Engineer: The surface this nanobody covers is a patch of strands, loops and helices on a DUF3800 domain-containing protein from Streptosporangiaceae, largely hydrophobic with a few charged side chains. Numbering is sequential along each chain, not an antibody scheme.

Target: MHPPASPLAGFIDESVHTDVCLYVVGLVLADPGVTEEVRKLLCAVIPTARPPHWSKEDKQTRAALIREVAALPISARVYGCRYERPKRKEAARSRALTWLVQELPRSVRCLVLAEREASQDRHDRRVLGGLAGRAPAFTYSHAPIAKEPLLWAADVIVSSTAKALARREDPRTQGLGRILTHVGCEPR

Starting binder: QVQLQESGGGLVQAGGSLRLSCAASGRTSSINAMGWFRQAPGKEREFVAAVLLIGDYTYYADSVKGRFTISRDNAKNTVFLQMNSLKPEDTAVYYCAGLATNLISTTDGLWDYWGKGTQVTVSS

Predicted structure:
Amino acid sequence: MHPPASPLAGFIDESVHTDVCLYVVGLVLADPGVTEEVRKLLCAVIPTARPPHWSKEDKQTRAALIREVAALPISARVYGCRYERPKRKEAARSRALTWLVQELPRSVRCLVLAEREASQDRHDRRVLGGLAGRAPAFTYSHAPIAKEPLLWAADVIVSSTAKALARREDPRTQGLGRILTHVGCEPR
Amino acid sequence: QVQLQESGGGLVQAGGSLRLSCAASGRTSSINAMGWFRQAPGKEREFVAAVLLIGDYTYYADSVKGRFTISRDNAKNTVFLQMNSLKPEDTAVYYCAGLATNLISTTDGLWDYWGKGTQVTVSS
Repeated sequence: MHPPASPLAGFIDESVHTDVCLYVVGLVLADPGVTEEVRKLLCAVIPTARPPHWSKEDKQTRAALIREVAALPISARVYGCRYERPKRKEAARSRALTWLVQELPRSVRCLVLAEREASQDRHDRRVLGGLAGRAPAFTYSHAPIAKEPLLWAADVIVSSTAKALARREDPRTQGLGRILTHVGCEPR
Repeated sequence: QVQLQESGGGLVQAGGSLRLSCAASGRTSSINAMGWFRQAPGKEREFVAAVLLIGDYTYYADSVKGRFTISRDNAKNTVFLQMNSLKPEDTAVYYCAGLATNLISTTDGLWDYWGKGTQVTVSS
């Protein structure tokens, strides 16, 4: 039996807009054969000592990051969930992550999530462990953002998309339309 | 729909060169990347090279790096594969492929559009 075709890798980051109670998770897909070249391209534009926080960058830097990410050999999928009260924010996040994984293309065999607080990372492992199963359909891990440039691309994509969704704008018109293959968002 | 048409295949001596072309027609605005796969008799179809149609990103299989060059004419939605230092092992049907996303992959099942193929035969 031949092994399956080259599996895709997924890189997950998130963005929250508390003023409109919107939690967004984003998935960047890349072929492992190209990820090292993608990392080099990102490192040439972004200093590794200060990984980007898209929401904290000025307008000129944001536009440049969007242009650079839009020219990468990647695709992205984004899932937004809403919550009614601040106490429900974690549940909305869990629903968004679950939605993302339930729609995961079968060729995706590895997920890398942006490392957060230990308790949140433990909750992610519980959710993903249940969805992956005992003979797991995919592997998953958390990585520090500074150590994985593909998570910088995920940050740019999910933050820009979440801002558009929070403003009720079409995220595909924000310069990332060629790489955004899916945008799902719960209505309010 | 998208149509892909290859040309430029043929017979060539080992060490020689050949240039393949692939023209896209139809709804070409839906194409983000184009590339080449090849299939030798009795073997699975394998990735050769790809290029994003926006930007200058190119990617090559290890077996052809340094010998093959992919290029494009953005105005005409055409890609080319310049094949130099050809070996008998390069003998295959070469397929042009197109992709509706930027996600370049070596997995042929992830590509959206396909040409009919053009035969390349490298004699020793």

Analyst: Every structure and outcome here is a computed prediction, not a laboratory measurement. The binder's CDR3 lies across target strands and loops, CDR2 meets the region around target Glu37 and Pro73, and CDR1 reaches target Arg178.

Engineer: Take L103Y with L110F, both in CDR3. Leu103 nestles among target Leu8, Leu29, Ala30, Ile74 and Ser75, while Leu110 touches Leu8. Would you expect these changes to loosen the hold?

Analyst: Yes, the predicted hold loosens drastically. The variant has no reliable placement on the target. The rings may be too bulky for this hydrophobic patch, though neither can be blamed individually.

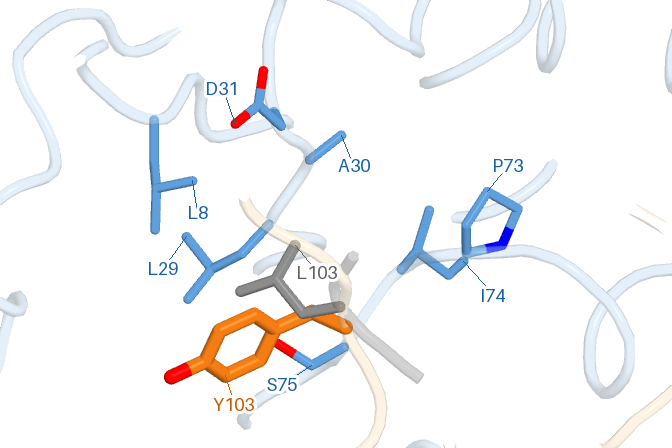
L103Y near target Leu8, Leu29, Ala30 and Ile74, with the old side chain gray, the new one orange and target residues blue. Throughout, dashed lines are the polar contacts of just the one model drawn; the description keeps to bonds found in a majority of the models.

Engineer: Next is D56T in CDR2, where Asp56 has no steady target contact. What is the predicted binding consequence?

Analyst: Improvement. D56T carries forward in the best design so far. Thr56 makes no steady contact either, so the contacts don't explain the gain. Removing a negative charge or altering the loop's preferred shape might contribute.

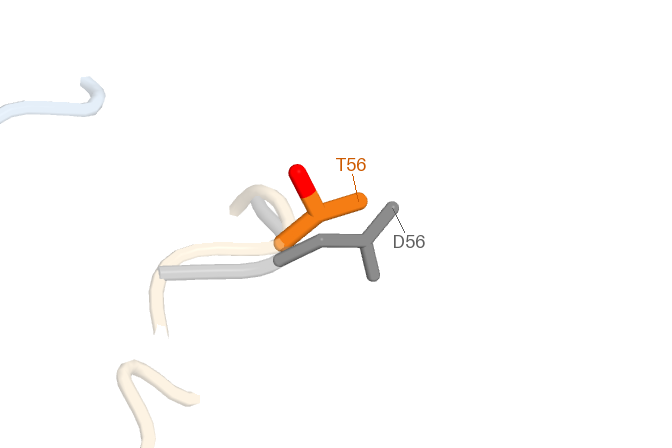
D56T, with no target residue close enough to be drawn.

Engineer: Now add Y57F in CDR2 and T101S in CDR3. Tyr57 hydrogen-bonds to target Glu37 and lies against Leu41 and Pro73; Thr101 touches target Thr181. Is binding stronger than in the best design so far?

Analyst: Yes, stronger binding is predicted, and both changes join D56T. Phe57 gives up the hydrogen bond but rests against all three residues. Ser101 only grazes target Ser75, Arg178 and Thr181. A nonpolar ring may suit the leucine and proline better, but the credit belongs to the pair.

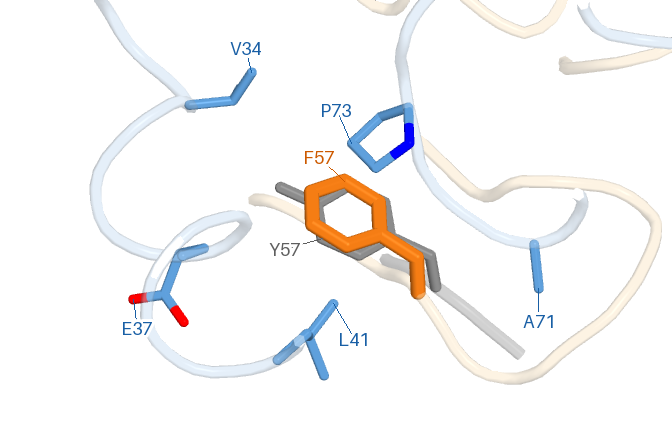
Y57F beside target Glu37, Leu41 and Pro73.

Engineer: In CDR2, Tyr59 hydrogen-bonds to the backbone of target Gly33 and covers Gly33, Val34 and Glu37. Would ordering Y59W give me a better binder?

Analyst: No, a roughly equivalent one is predicted, so Tyr59 stays. Tryptophan keeps contact with Gly33 and Val34 but loses Glu37 and the hydrogen bond. The site apparently accommodates a larger ring without rewarding it.

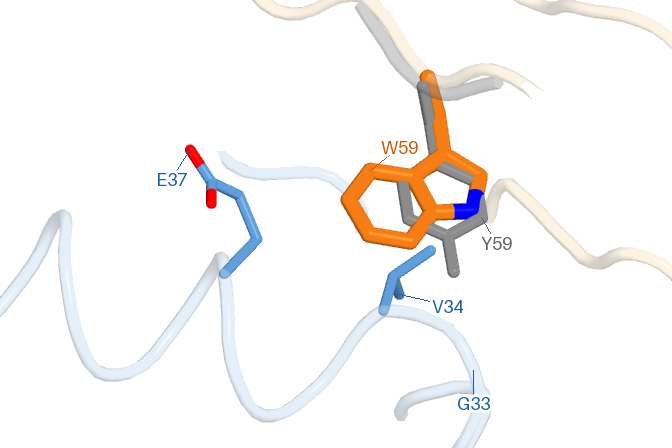
Y59W beside target Gly33, Val34 and Glu37.

Engineer: Consider Y59R with N102R. Tyr59 sits against target Gly33, Val34 and Glu37. In CDR3, Asn102 hydrogen-bonds to the backbones of target Ala70 and Leu72, touches Ile179, and pairs its own backbone with Ile74. Any binding benefit?

Analyst: None; the pair is a severe predicted liability. No dependable bound arrangement emerges. A long, charged arginine probably cannot reproduce the short amide's backbone bonds, although losing the ring at position 59 may also matter.

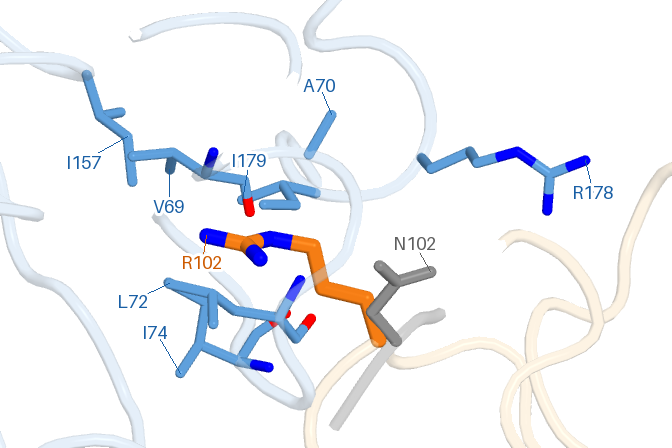
N102R near target Ala70, Leu72, Ile74 and Ile179.

Engineer: Ile54 in CDR2 leans on target Arg178, and Leu110 on target Leu8. Tell me what I54D with L110T does to affinity.

Analyst: It lowers the predicted affinity. Asp54 forms a salt bridge with Arg178, and Thr110 hydrogen-bonds to the backbone of target Ser6 instead of touching Leu8. Elsewhere, binder Thr56 gains a bond to target Ala71, while binder Asn32 loses its bond to Arg178. Polar groups must shed water to pair up, so the new bonds may not repay the loss of two hydrophobic side chains.

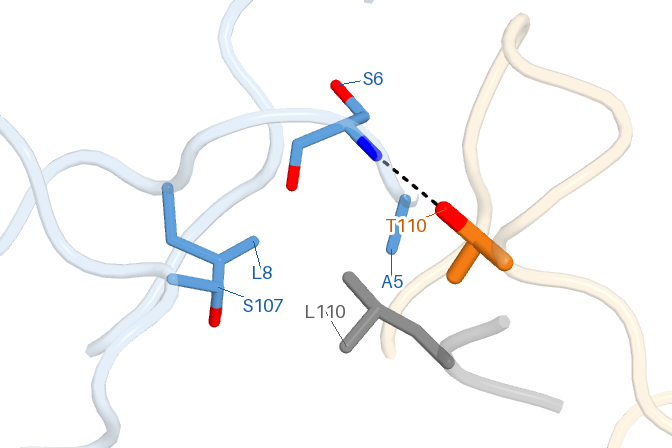
L110T near target Ala5, Ser6 and Leu8.

Engineer: In CDR3, Ser105 hydrogen-bonds to target Asp31, and Thr107 just brushes target Ser6 and Asp31. Should S105T with T107N loosen the hold?

Analyst: No, the predicted hold is essentially unchanged, and neither is kept. Thr105 preserves the bond to Asp31, presumably because it still offers a short hydroxyl. Asn107 adds a bond to the Ser6 backbone without evident gain.

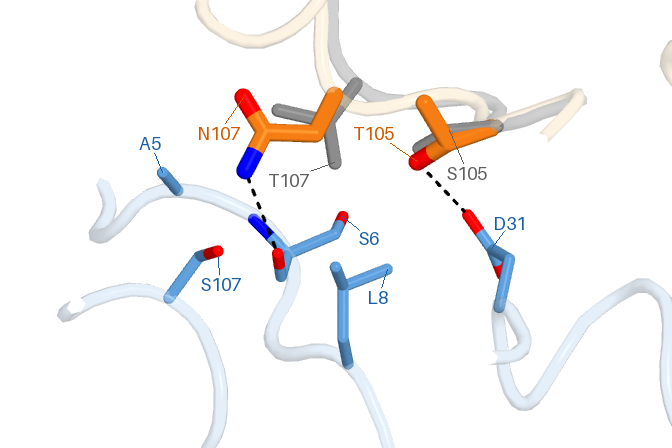
T107N and S105T near target Ser6, Leu8 and Asp31.

Engineer: Y59F removes the hydroxyl from Tyr59, which bonds to the backbone of target Gly33. A verdict on the predicted effect on binding?

Analyst: None. Tyr59 is retained. Phenylalanine loses Gly33 but still lies against target Val34 and Glu37. Together with the tryptophan variant, this suggests that the hydrogen bond is dispensable when a ring covers Val34.

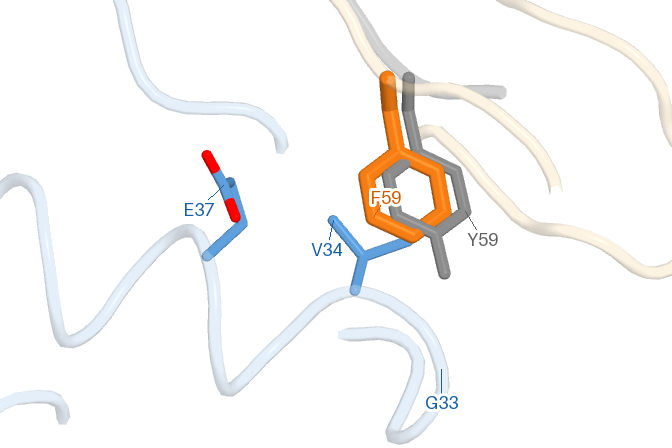
Y59F beside target Gly33, Val34 and Glu37.

Engineer: Next come L52I and N102D. Leu52 in CDR2 contacts target Leu72 and Pro73, and Asn102 bonds to the target backbone at Ala70, Leu72 and Ile74. Does this bring stronger binding?

Analyst: No, predicted binding weakens sharply, and the binder finds no convincing position. Aspartate is about the size of asparagine but lacks its hydrogen-donating amide, so it would face backbone carbonyls with a negative charge. That is a plausible cause, though the different branching of Ile52 could contribute.

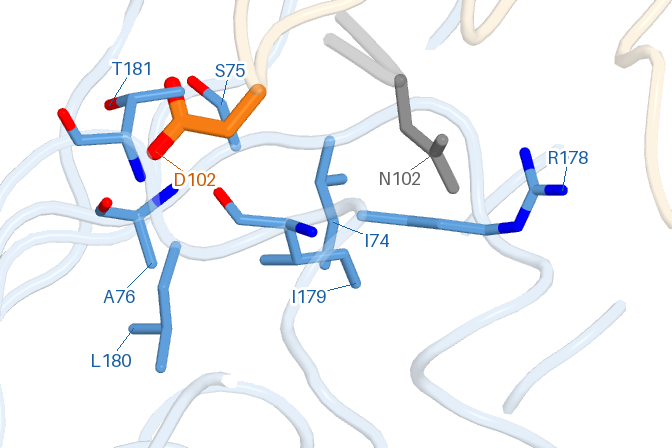
N102D near target Ile74, Ser75, Arg178 and Ile179.

Engineer: What about N102V alone, replacing the amide that bonds to target Ala70 and Leu72? Would I be ordering a better binder?

Analyst: No, a much worse one, by prediction. The binder shifts, and Val102 touches target Arg178 in place of the whole earlier network. Binder Asn32 also loses its bond to Arg178, and Leu103 leaves target Ala30. This single change suggests that Asn102 holds the interface in register, something valine's nonpolar side chain cannot do.

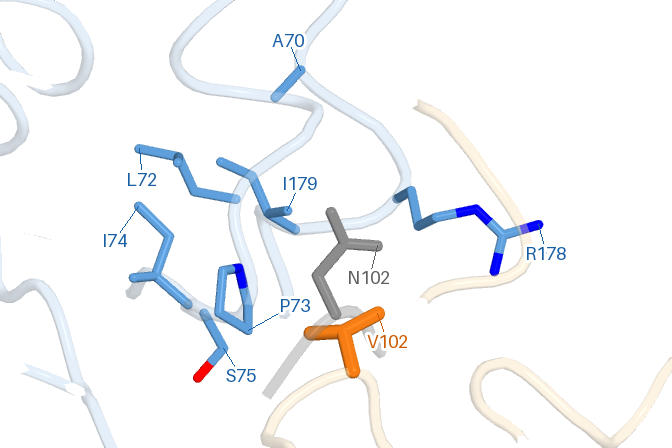
N102V near target Ala70, Leu72, Ile74 and Arg178.

Engineer: Asn32 in CDR1 touches target Arg178 and bonds to its backbone; Ile104 in CDR3 rests on target Pro73. Is there any binding benefit from N32L with I104R?

Analyst: No, the predicted cost is large, and no trustworthy complex forms. Leucine cannot make that side-chain bond, and arginine brings charge to a nonpolar contact. The latter seems the harsher mismatch, but their effects aren't separated.

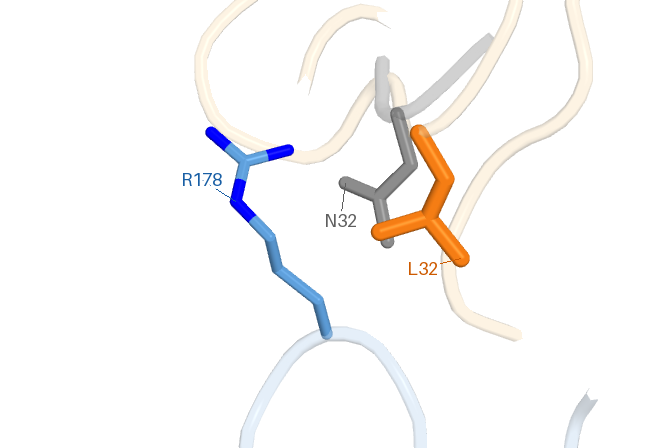
N32L near target Arg178.

Engineer: Now N32E with L103V. Asn32 bonds to target Arg178, and Leu103 contacts target Leu8, Leu29, Ala30 and Ile74. What happens to affinity?

Analyst: Predicted affinity falls. Glu32 only skims Arg178 despite their opposite charges. Val103 keeps Leu29, Ala30 and Ile74 and touches Ser75, but no longer reaches Leu8. Binder Asn102 also trades its bond to target Ala70 for one to Ile74. Valine may be too short here, though either change could be responsible.

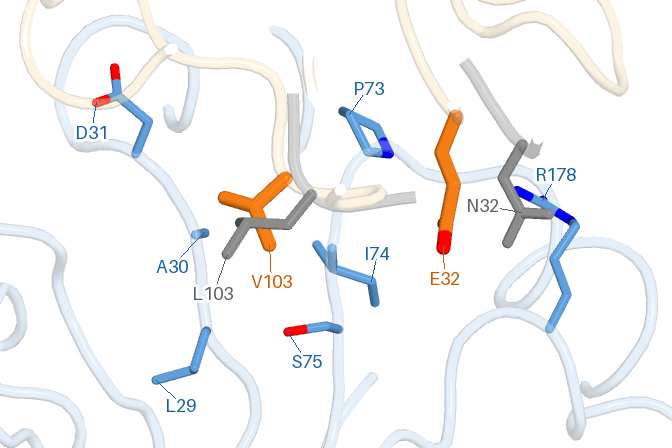
L103V and N32E near target Leu29, Ala30, Ile74 and Arg178.

Engineer: Take I104L with S105Q, where Ile104 sits on target Pro73 and Ser105 bonds to target Asp31. Would you expect a looser hold?

Analyst: Yes, it loosens in the prediction. Leu104 makes only glancing contact with Pro73 and its surroundings, while Gln105 touches target Leu8 and Asp31 without the hydrogen bond. Binder Lys65 gains a salt bridge to target Glu37, but Asn102 loses its Ala70 bond and Leu110 leaves Leu8. Together, the changes seem to unseat CDR3.

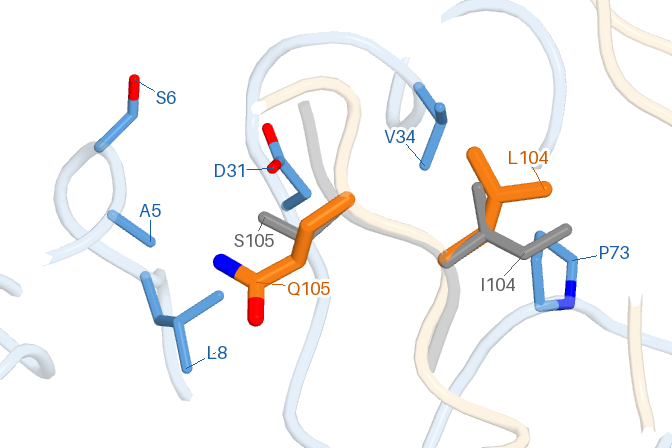
S105Q and I104L near target Leu8, Asp31, Val34 and Pro73.

Engineer: N32Y alone replaces the CDR1 asparagine that bonds to the backbone of target Arg178. The predicted binding consequence?

Analyst: None. Asn32 stays. Tyrosine lies against Arg178 without the hydrogen bond, so either that bond matters little or the ring compensates. Its loss alone is therefore a poor explanation for the declines in other variants.

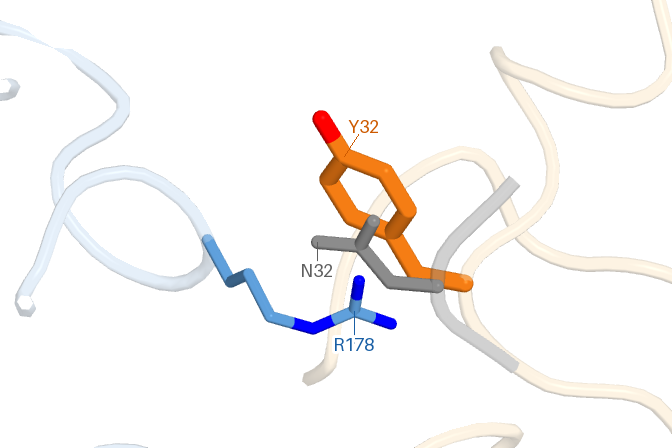
N32Y beside target Arg178.

Engineer: Consider L52F with N102W. Leu52 meets target Leu72 and Pro73, and Asn102 bonds to the backbone on either side of that proline. Does this bind more strongly than the best design so far?

Analyst: No, far weaker binding is predicted, with no credible docking arrangement. Two large rings may crowd this stretch. Losing Asn102 could be enough, judging by N102V, so this says little about Phe52 itself.

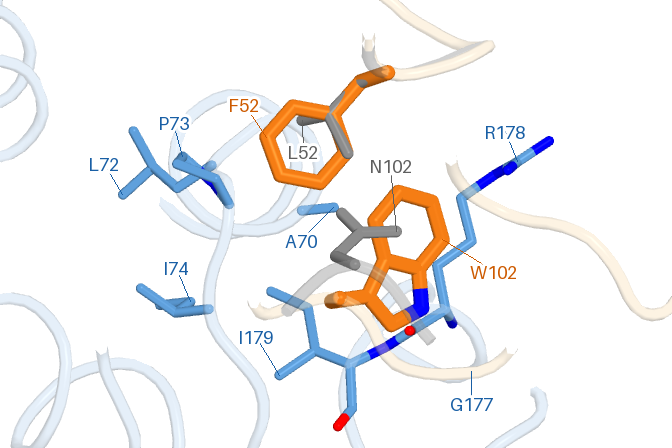
N102W and L52F near target Ala70, Leu72, Pro73 and Ile179.

Engineer: Ile104 rests on target Pro73. Would ordering I104P get me a better binder?

Analyst: No, the prediction is a worse binder. Pro104 still touches Pro73, but nearby binder Asn102 loses target Ala70 and Ile179, bonding instead to Ile74 and Arg178. Proline restricts the backbone and may bend CDR3 away from its favored fit.

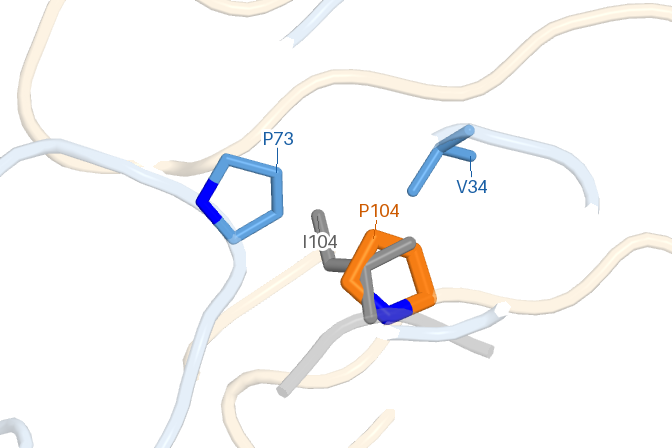
I104P near target Val34 and Pro73.

Engineer: Which design is best overall, and what does this target want?

Analyst: The best carries D56T, Y57F and T101S. Its predicted binding is far better than the start's, with a confidently modelled interface.

Final binder: QVQLQESGGGLVQAGGSLRLSCAASGRTSSINAMGWFRQAPGKEREFVAAVLLIGTFTYYADSVKGRFTISRDNAKNTVFLQMNSLKPEDTAVYYCAGLASNLISTTDGLWDYWGKGTQVTVSS

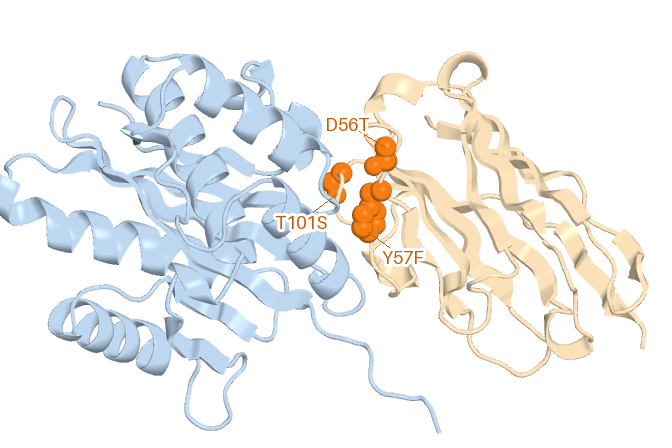
The whole final complex, target pale blue and binder pale orange, with the D56T, Y57F and T101S side chains as orange spheres.

Analyst: The predictions favor Asn102 most clearly, a small neutral amide bonding to the target backbone at Ala70 and Leu72. Around it, they favor aliphatic side chains: Leu103 and Leu110 toward target Leu8, Leu52 and Ile104 on target Pro73, and Ile54 against target Arg178. Of these, only Ile104 is supported by a single change.

They also favor Thr56, Phe57 together with Ser101, and a short hydroxyl at 105 for target Asp31. Position 59 accepts any of the three aromatic rings tried, and position 32 accepts asparagine or tyrosine. The predictions argue against replacing Asn102, putting proline at 104, crowding the hydrophobic patch, or trading nonpolar contacts for charge merely to gain a salt bridge.